Antibody variants against the copper chaperone CopZ

The target was CopZ from Nonomuraea, possibly just one domain of it: MTLSVAVTGMSCGCSASTIRAQVLPLRGVERVEVDVLGGRVTVSGGPLLEESQVRAAIVEAGYKVAS

The starting binder was this antibody Fv: VH: QVQLVESGGGVVQPGRSLRLSCAASGFTFSFGQMHWVRQAPGKGLEWVAVIFGLTGNTYSVDSVKGRFTISRDNSKNTLFLQMNSLRAEDTAVYYCAKRMINEDDNGSYLVWGQGTTVTVSS VL: QSVLTQPPSVSAAPGQKVTISCSGSSSNLENHGFSWYQQLPGTAPKLLIYDNNKRPSGIPDRFSGSKSGTSTTLGITGLQTGDEADYYCGTRDDSPIALVFGGGTKLTVL

Computed backbone of the complex, before any changes:
């Protein structure tokens, strides 16, 4: 299962590290890819992966997600 | 609406320990960042530590690593700062702060408690 | 470690305008919005500006904020004697994860 989230406020690789640290521990998450320049976070994993939890983790990390 | 009330400050000798508490209400306690920020007498604001709500991940300023531990009890809506091996330079007012997001504009801001005073002196 | 630098003091007469600058030492400080706080003696910091230019409810529009890269400016118009306080800028750093505050600016209304 793969989901992609549009994210604003990322400008460096440190943004990517912060987002990975908050998203990787979430249930069902196996891989997190952060495209800083493209403003996207792509998350893949098993059937317990929940888009709402991924969005919440990115928001908690301090970045804005598109609806 | 959001309320943060710190407690547990006092006067202690160097090398001793204190545990600060921050009782919280008016928001979902298990979500979002909570911080400790301190201010030494006559000085500016210094960030001490953060805990992230969803993951429980913690981070702290280098000067307190190995001595201070931020933690929480979600069943009691309480944030803690365990301060060990206290030094004179840890003397400060300690503030609890919660990062909130304004739903209307998605802007992020801190809500602060009133602070609790820690004095470390021989 | 990233640093926010503020002038130690500024002064202006009642009714005048003042600006307080806050300059960041690193591009790491471009990632998150800036906040401004007012601190009266013996009190907790009070939020004036968040997310660079937004005012919380109850803060009058004579307080304004702006951002340019790693720098932010607080503007205060129509100065009142009650505006004498310390003012701090703040933002978040991700490398390492921390809140970063400026050293503070003492505003004197003469």
């Amino acid at each position: 299962m793969t989901l992609s989230v549009a994210v604003t406020g990322m400008s460096c690789g440190c943004s990517a590290s912060t987002i990975r640290a908050q998203v990787l521990p979430l249930r069902g998450v196996e891989r997190v890819e952060v495209d800083v320049l493209g403003g996207r976070v792509t998350v893949s994993g098993g059937p317990l992966l929940e888009e709402s939890q991924v969005r919440a983790a990115i928001v908690e990390a301090g970045y804005k997600v598109a609806s | 609406q959001v309320q943060l009330v710190e407690s547990g400050g006092g006067v202690v000798q160097p090398g001793r320990s204190l545990r600060l508490s921050c009782a919280a209400s008016g928001f979902t306690f298990s979500f979002g960042q909570m911080h400790w920020v301190r201010q030494a007498p006559g000085k500016g604001l210094e960030w001490v530590a953060v805990i992230f709500g969803l993951t429980g991940n913690t981070y702290s300023v280098d000067s307190v690593k190995g001595r201070f531990t931020i933690s929480r009890d979600n069943s009691k809506n309480t944030l803690f700062l365990q301060m060990n091996s206290l030094r004179a330079e840890d003397t400060a007012v300690y503030y609890c702060a919660k990062r909130m997001i304004n739903e209307d504009d998605n802007g992020s801001y801190l809500v602060w408690g009133q602070g609790t005073t820690v004095t470390v002196s021989s | 470690q990233s640093v926010l630098t503020q002038p130690p003091s500024v002064s202006a007469a009642p009714g005048q305008k003042v600006t307080i600058s806050c300059s960041g030492s690193s591009s790491n400080l471009e990632n998150h919005g800036f906040s401004w706080y007012q601190q009266l003696p013996g009190t907790a910091p009070k939020l004036l500006i968040y997310d660079n230019n937004k005012r919380p409810s109850g803060i009058p529009d004579r307080f304004s904020g702006s951002k340019s890269g790693t720098s932010t400016t607080l503007g205060i118009t129509g100065l009142q004697t009650g505006d004498e306080a310390d003012y701090y800028c703040g933002t978040r750093d991700d490398s390492p994860i921390a809140l970063v505050f400026g050293g503070g600016t003492k505003l004197t209304v003469l």

Let's look at the site. In the starting model, VH lay against two CopZ helices, one bearing A21 and Q22, the other A56, A57 and E60. VL reached the loops around S11 and from G62 to K64, along with C14. Numbering runs sequentially along each chain and follows no antibody scheme. Binder residues carry a VH or VL label, and unlabelled residues are the target's. Every structure and outcome here came from computation, and none was checked in the laboratory. Each mutant was compared with the baseline, the best design up to that point.

1. VH F31Y, in CDR-H1, was predicted to leave binding about the same. The phenylalanine had rested against A56 and E60, whereas the tyrosine only grazed E60. Elsewhere, VH R99 gained a hydrogen bond to the V59 backbone and VL H32 lost one to Y63, so gains and losses may have cancelled. The baseline stood.

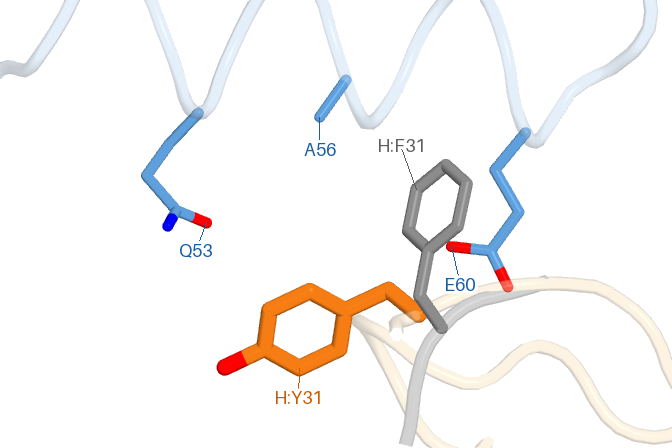
VH F31Y near Q53, A56 and E60, with the old side chain gray, the new one orange and target residues blue. The close-ups each come from a single predicted structure, whose polar contacts are dashed; the description keeps to bonds found in a majority of the models.

2. VH F52W, in CDR-H2, was predicted to impair binding severely. The phenyl ring had sat against Q22 and E60, spanning both helices. With tryptophan, the complex could not be modelled reliably, so we can only suspect that the larger ring did not fit. Phenylalanine stayed.

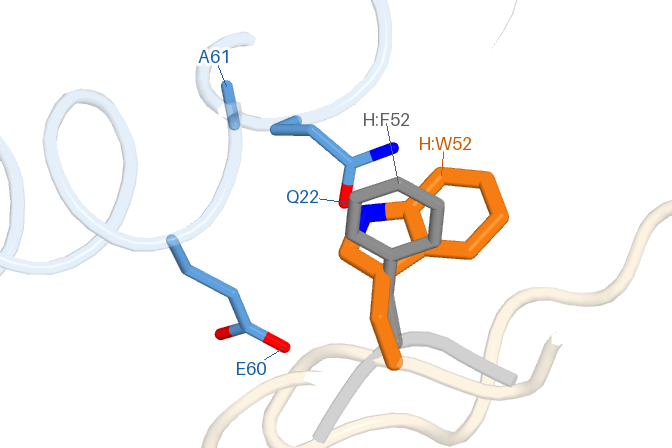
VH F52W laid onto the baseline's pose, with Q22, E60 and A61.

3. The CDR-H1 mutant VH G32S was predicted to bind much more tightly. Glycine's backbone had hydrogen-bonded to E60, yet serine made no lasting contact. Around it, VH Q33 settled against E60 as VH L54 stopped packing there, and VH R99 bonded to the backbones of V59 and E60. Any benefit was therefore probably indirect and dependent on the surrounding residues. This mutant became the baseline.

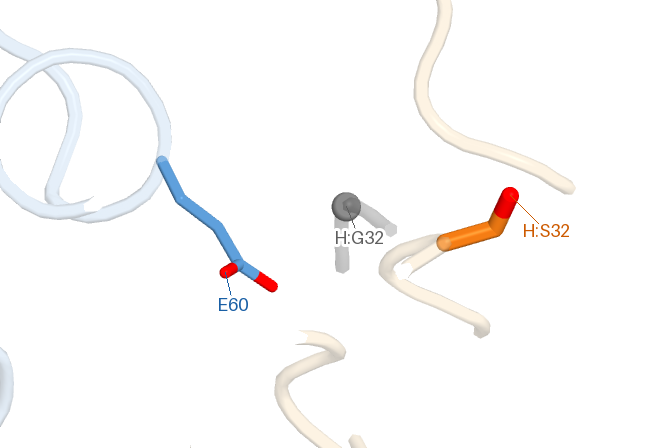
VH G32S beside E60.

4. With VH L54N, in CDR-H2, the antibody was predicted to bind more weakly. Leucine had covered A56 and A57 while its backbone bonded to E60; asparagine merely brushed Q22. Nearby, VH N57 and VH Y59 lost hydrogen bonds to A21 and Q22, respectively. A polar amide is probably a poor partner for alanine methyl groups, and the change was dropped.

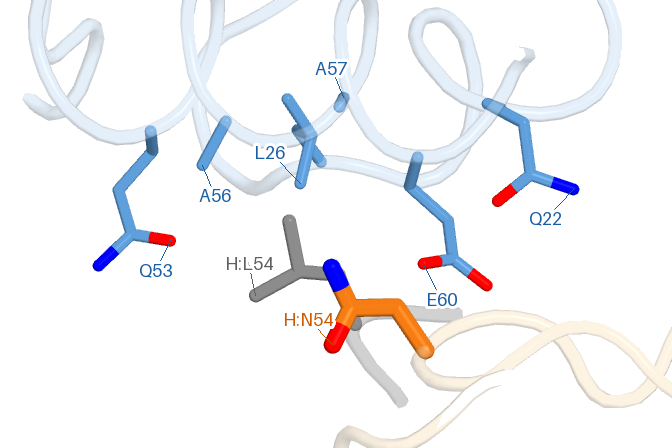
VH L54N among Q22, A56, A57 and E60.

5. VL D51Y, in CDR-L2, was predicted to impair binding greatly. Aspartate had formed a salt bridge with K64, and tyrosine found no stable partner. VH Q33 also stopped packing against E60. Trading a negative charge for a bulky neutral ring beside the lysine was the likely cost, and aspartate remained.

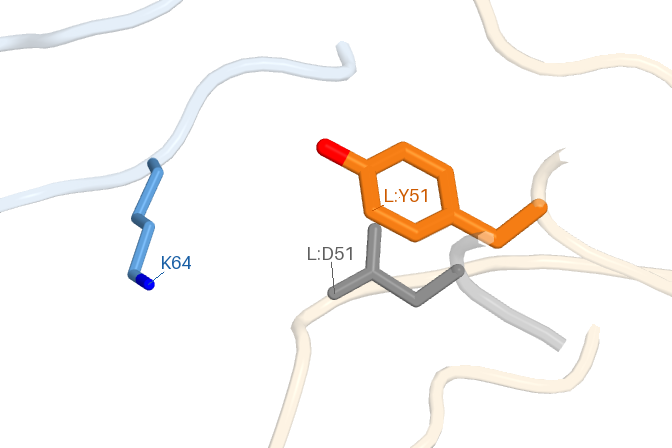
VL D51Y beside K64.

6. Back in CDR-H1, VH Q33K was predicted to bind far more weakly and was set aside. Glutamine had lain against E60 and hydrogen-bonded to its backbone, while the lysine mutant gave no trustworthy pose. You might expect lysine to suit a glutamate, but the existing bond was to the main chain, which an amide may have matched better.

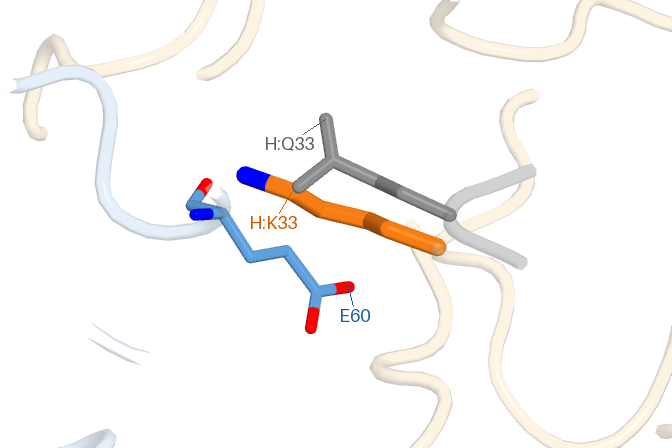
VH Q33K laid onto the baseline's pose, with E60.

7. VL N31M, in CDR-L1, was predicted to impair binding. Asparagine's hydrogen bond to S11 gave way to methionine lying against C14 and Y63. The new nonpolar contact apparently did not make up for the polar one, so the baseline kept asparagine.

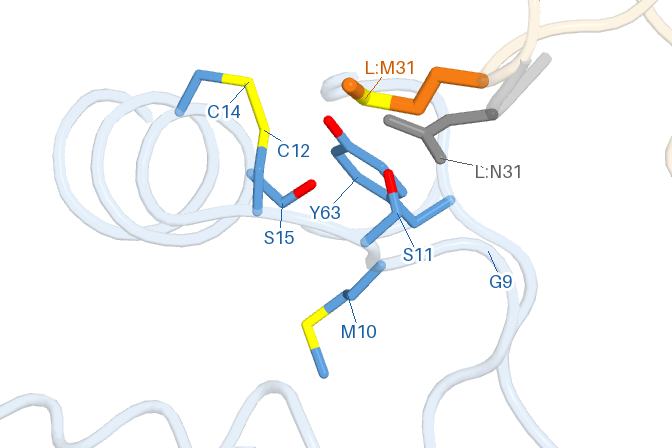
VL N31M near S11, C14 and Y63.

8. The CDR-H2 mutant VH L54V was predicted to bind much more weakly. Like leucine, valine touched A56 and A57 and made the backbone bond to E60, so the contacts do not explain the result. Valine is shorter and branches closer to the backbone; taken with the asparagine mutant, this suggests that shape mattered as well as hydrophobicity. Leucine was retained.

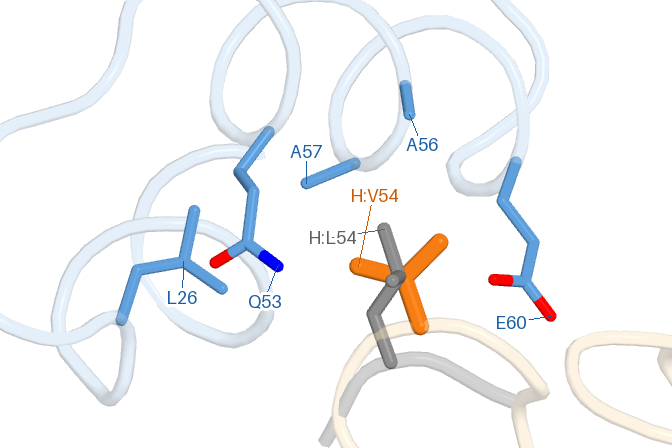
VH L54V facing A56, A57 and E60.

9. VL P96N, in CDR-L3, was predicted to improve binding. Proline had made no persistent contact. Asparagine nestled against G62 and Y63, hydrogen-bonding to the G62 backbone and to Y63, plausibly because it offers donors that proline lacks. VL S95 gained a backbone bond to T18, and VL N28 replaced VL N31 as the partner of S11, while VH R99 lost its bond to V59 and VL H32 its bond to G62. The change was carried forward.

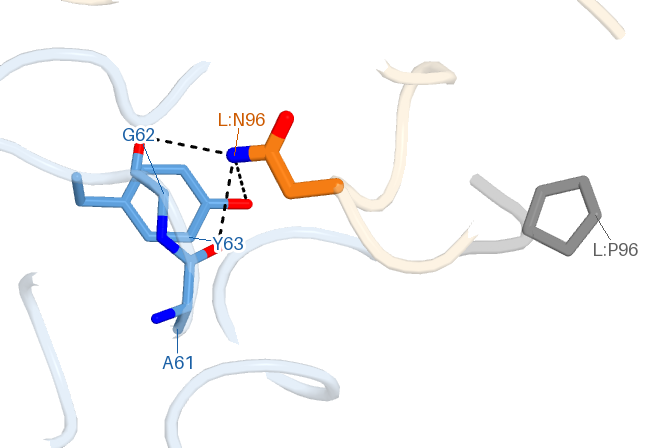
VL P96N with A61, G62 and Y63, the old binder laid onto the new pose.

10. VL H32K, in CDR-L1, gave a mutant predicted to bind more tightly. Neither histidine, by this stage, nor lysine held on to the target, and VL N96 lost its packing on G62 and its hydrogen bond to Y63. The contacts leave this gain unexplained. Lysine joined the baseline.

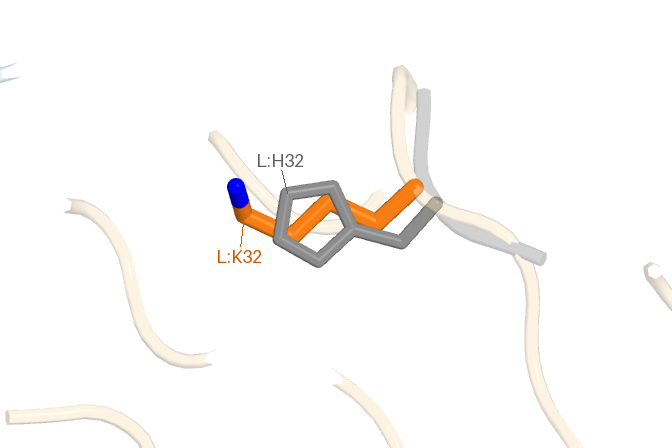
VL H32K, with no target residue close enough to draw.

11. Returning to CDR-H2, VH F52S was predicted to impair binding sharply. Where phenylalanine had leaned on Q22 and E60, serine yielded no dependable model of the complex. Since a larger and a smaller residue both fared badly, the position seemed to call for a ring of about phenylalanine's size. The baseline was unchanged.

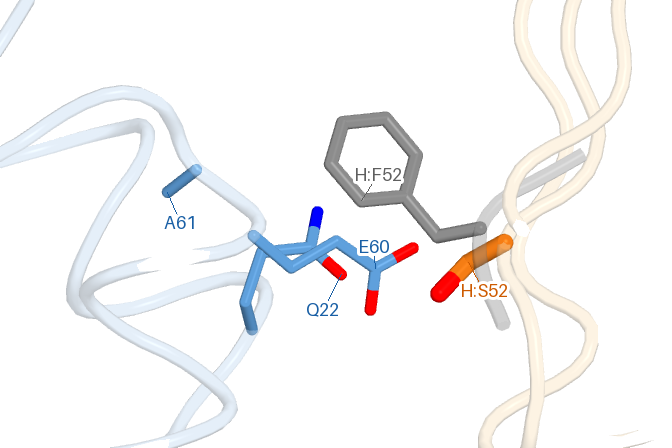
VH F52S laid onto the baseline's pose, with Q22, E60 and A61.

12. VH S32G, restoring the starting residue, made no appreciable difference to predicted binding. Glycine recovered its backbone bond to E60 and VH F31 lay against A56 and E60 again, while VH Q33 lost its hydrogen bond and packing there. These arrangements may have been roughly equivalent by now, suggesting that serine's earlier advantage depended on context. Serine stayed.

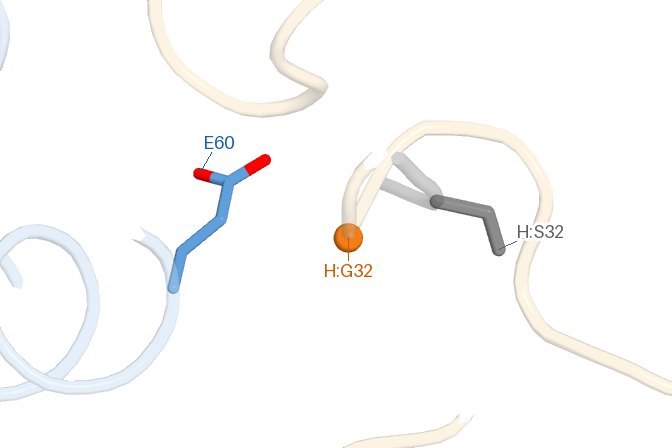
VH S32G beside E60.

13. With VL N96G, in CDR-L3, the Fv was predicted to bind far more weakly. In this baseline, asparagine bonded to the backbones of A61 and G62 and rested on Y63. Glycine scarcely reached A61 and Y63, and hydrogen bonds from VH Q33 to E60 and VH N57 to Q22 also vanished. So the earlier gain probably came from asparagine itself, beyond simply removing proline, and asparagine was kept.

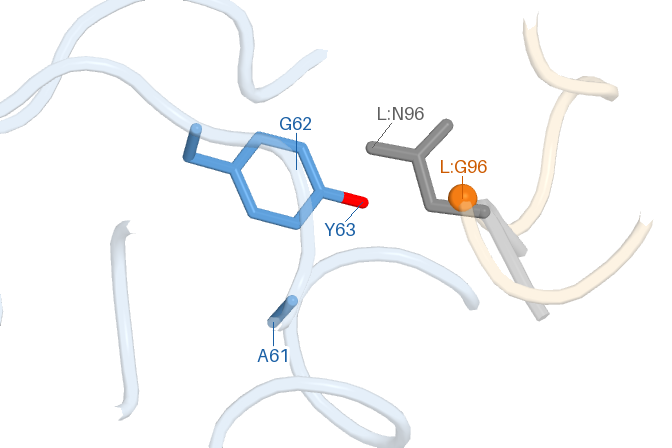
VL N96G near A61, G62 and Y63.

14. Predicted binding was essentially unchanged by VL N28D, in CDR-L1. Both residues hydrogen-bonded to S11, which makes sense for similarly sized side chains that can each accept a bond from a hydroxyl. The change was not adopted.

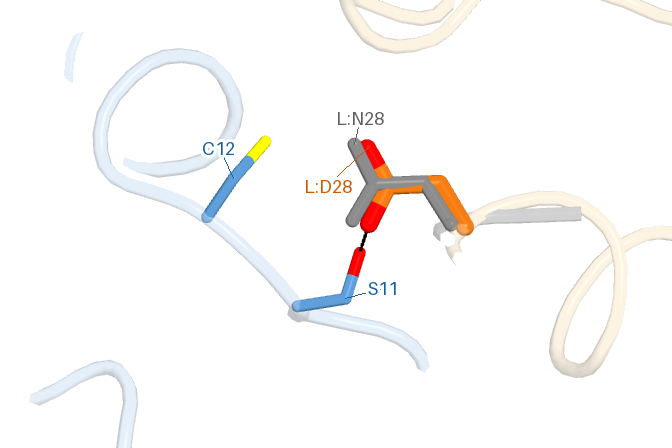
VL N28D beside S11 and C12.

15. VH G107S, in CDR-H3, was predicted to improve binding. Neither residue engaged the target steadily, but the neighbouring VH N106 now pressed against V59 and bonded to the V65 backbone. The salt bridge from VL D51 to K64, which had lapsed, returned, although VH R99 lost its bond to the E60 backbone. Serine, being less flexible than glycine, may have steadied the loop. This mutant became the baseline.

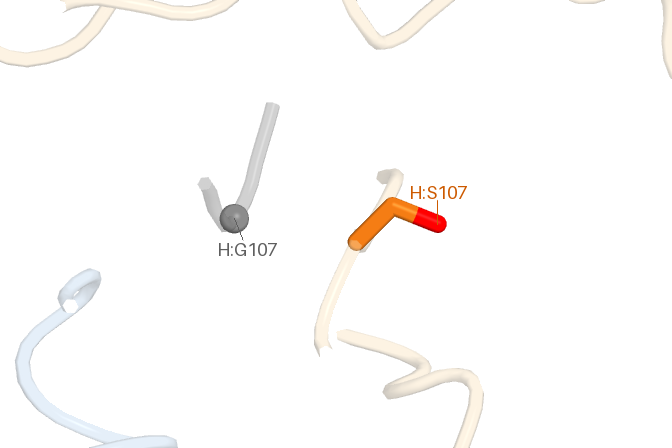
VH G107S, the old binder laid onto the new pose, with no target residue close enough to draw.

The best design overall thus combined VH G32S/G107S with VL H32K/P96N. It was predicted to bind much more tightly than the start, and its interface was modelled with confidence.

Here is its sequence: VH: QVQLVESGGGVVQPGRSLRLSCAASGFTFSFSQMHWVRQAPGKGLEWVAVIFGLTGNTYSVDSVKGRFTISRDNSKNTLFLQMNSLRAEDTAVYYCAKRMINEDDNSSYLVWGQGTTVTVSS VL: QSVLTQPPSVSAAPGQKVTISCSGSSSNLENKGFSWYQQLPGTAPKLLIYDNNKRPSGIPDRFSGSKSGTSTTLGITGLQTGDEADYYCGTRDDSNIALVFGGGTKLTVL

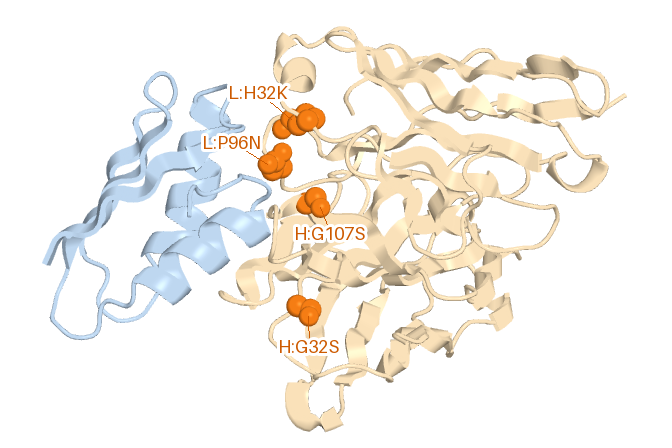
The final complex, with CopZ pale blue, the binder pale orange and side chains that differ from the start as orange spheres.

So what does CopZ want from a binder? On the helices, the predictions favored surrounding E60, with backbone hydrogen bonds from VH G53 and VH L54, a glutamine at VH 33, and a phenylalanine at VH 52 that also reached Q22. They favored leucine at VH 54 to cover A56 and A57. Along the loops they favored polar partners: asparagine at VL 96 for the A61 and G62 backbone, aspartate at VL 51 for K64, and either of those residues at VL 28 for S11. Serine at VH 107, lysine at VL 32 and, in one setting, serine at VH 32 helped without steady contact of their own.

The predictions argued against tryptophan or serine at VH 52, a polar or shorter residue at VH 54, lysine at VH 33, methionine at VL 31, and giving up the charge at VL 51 or the amide at VL 96.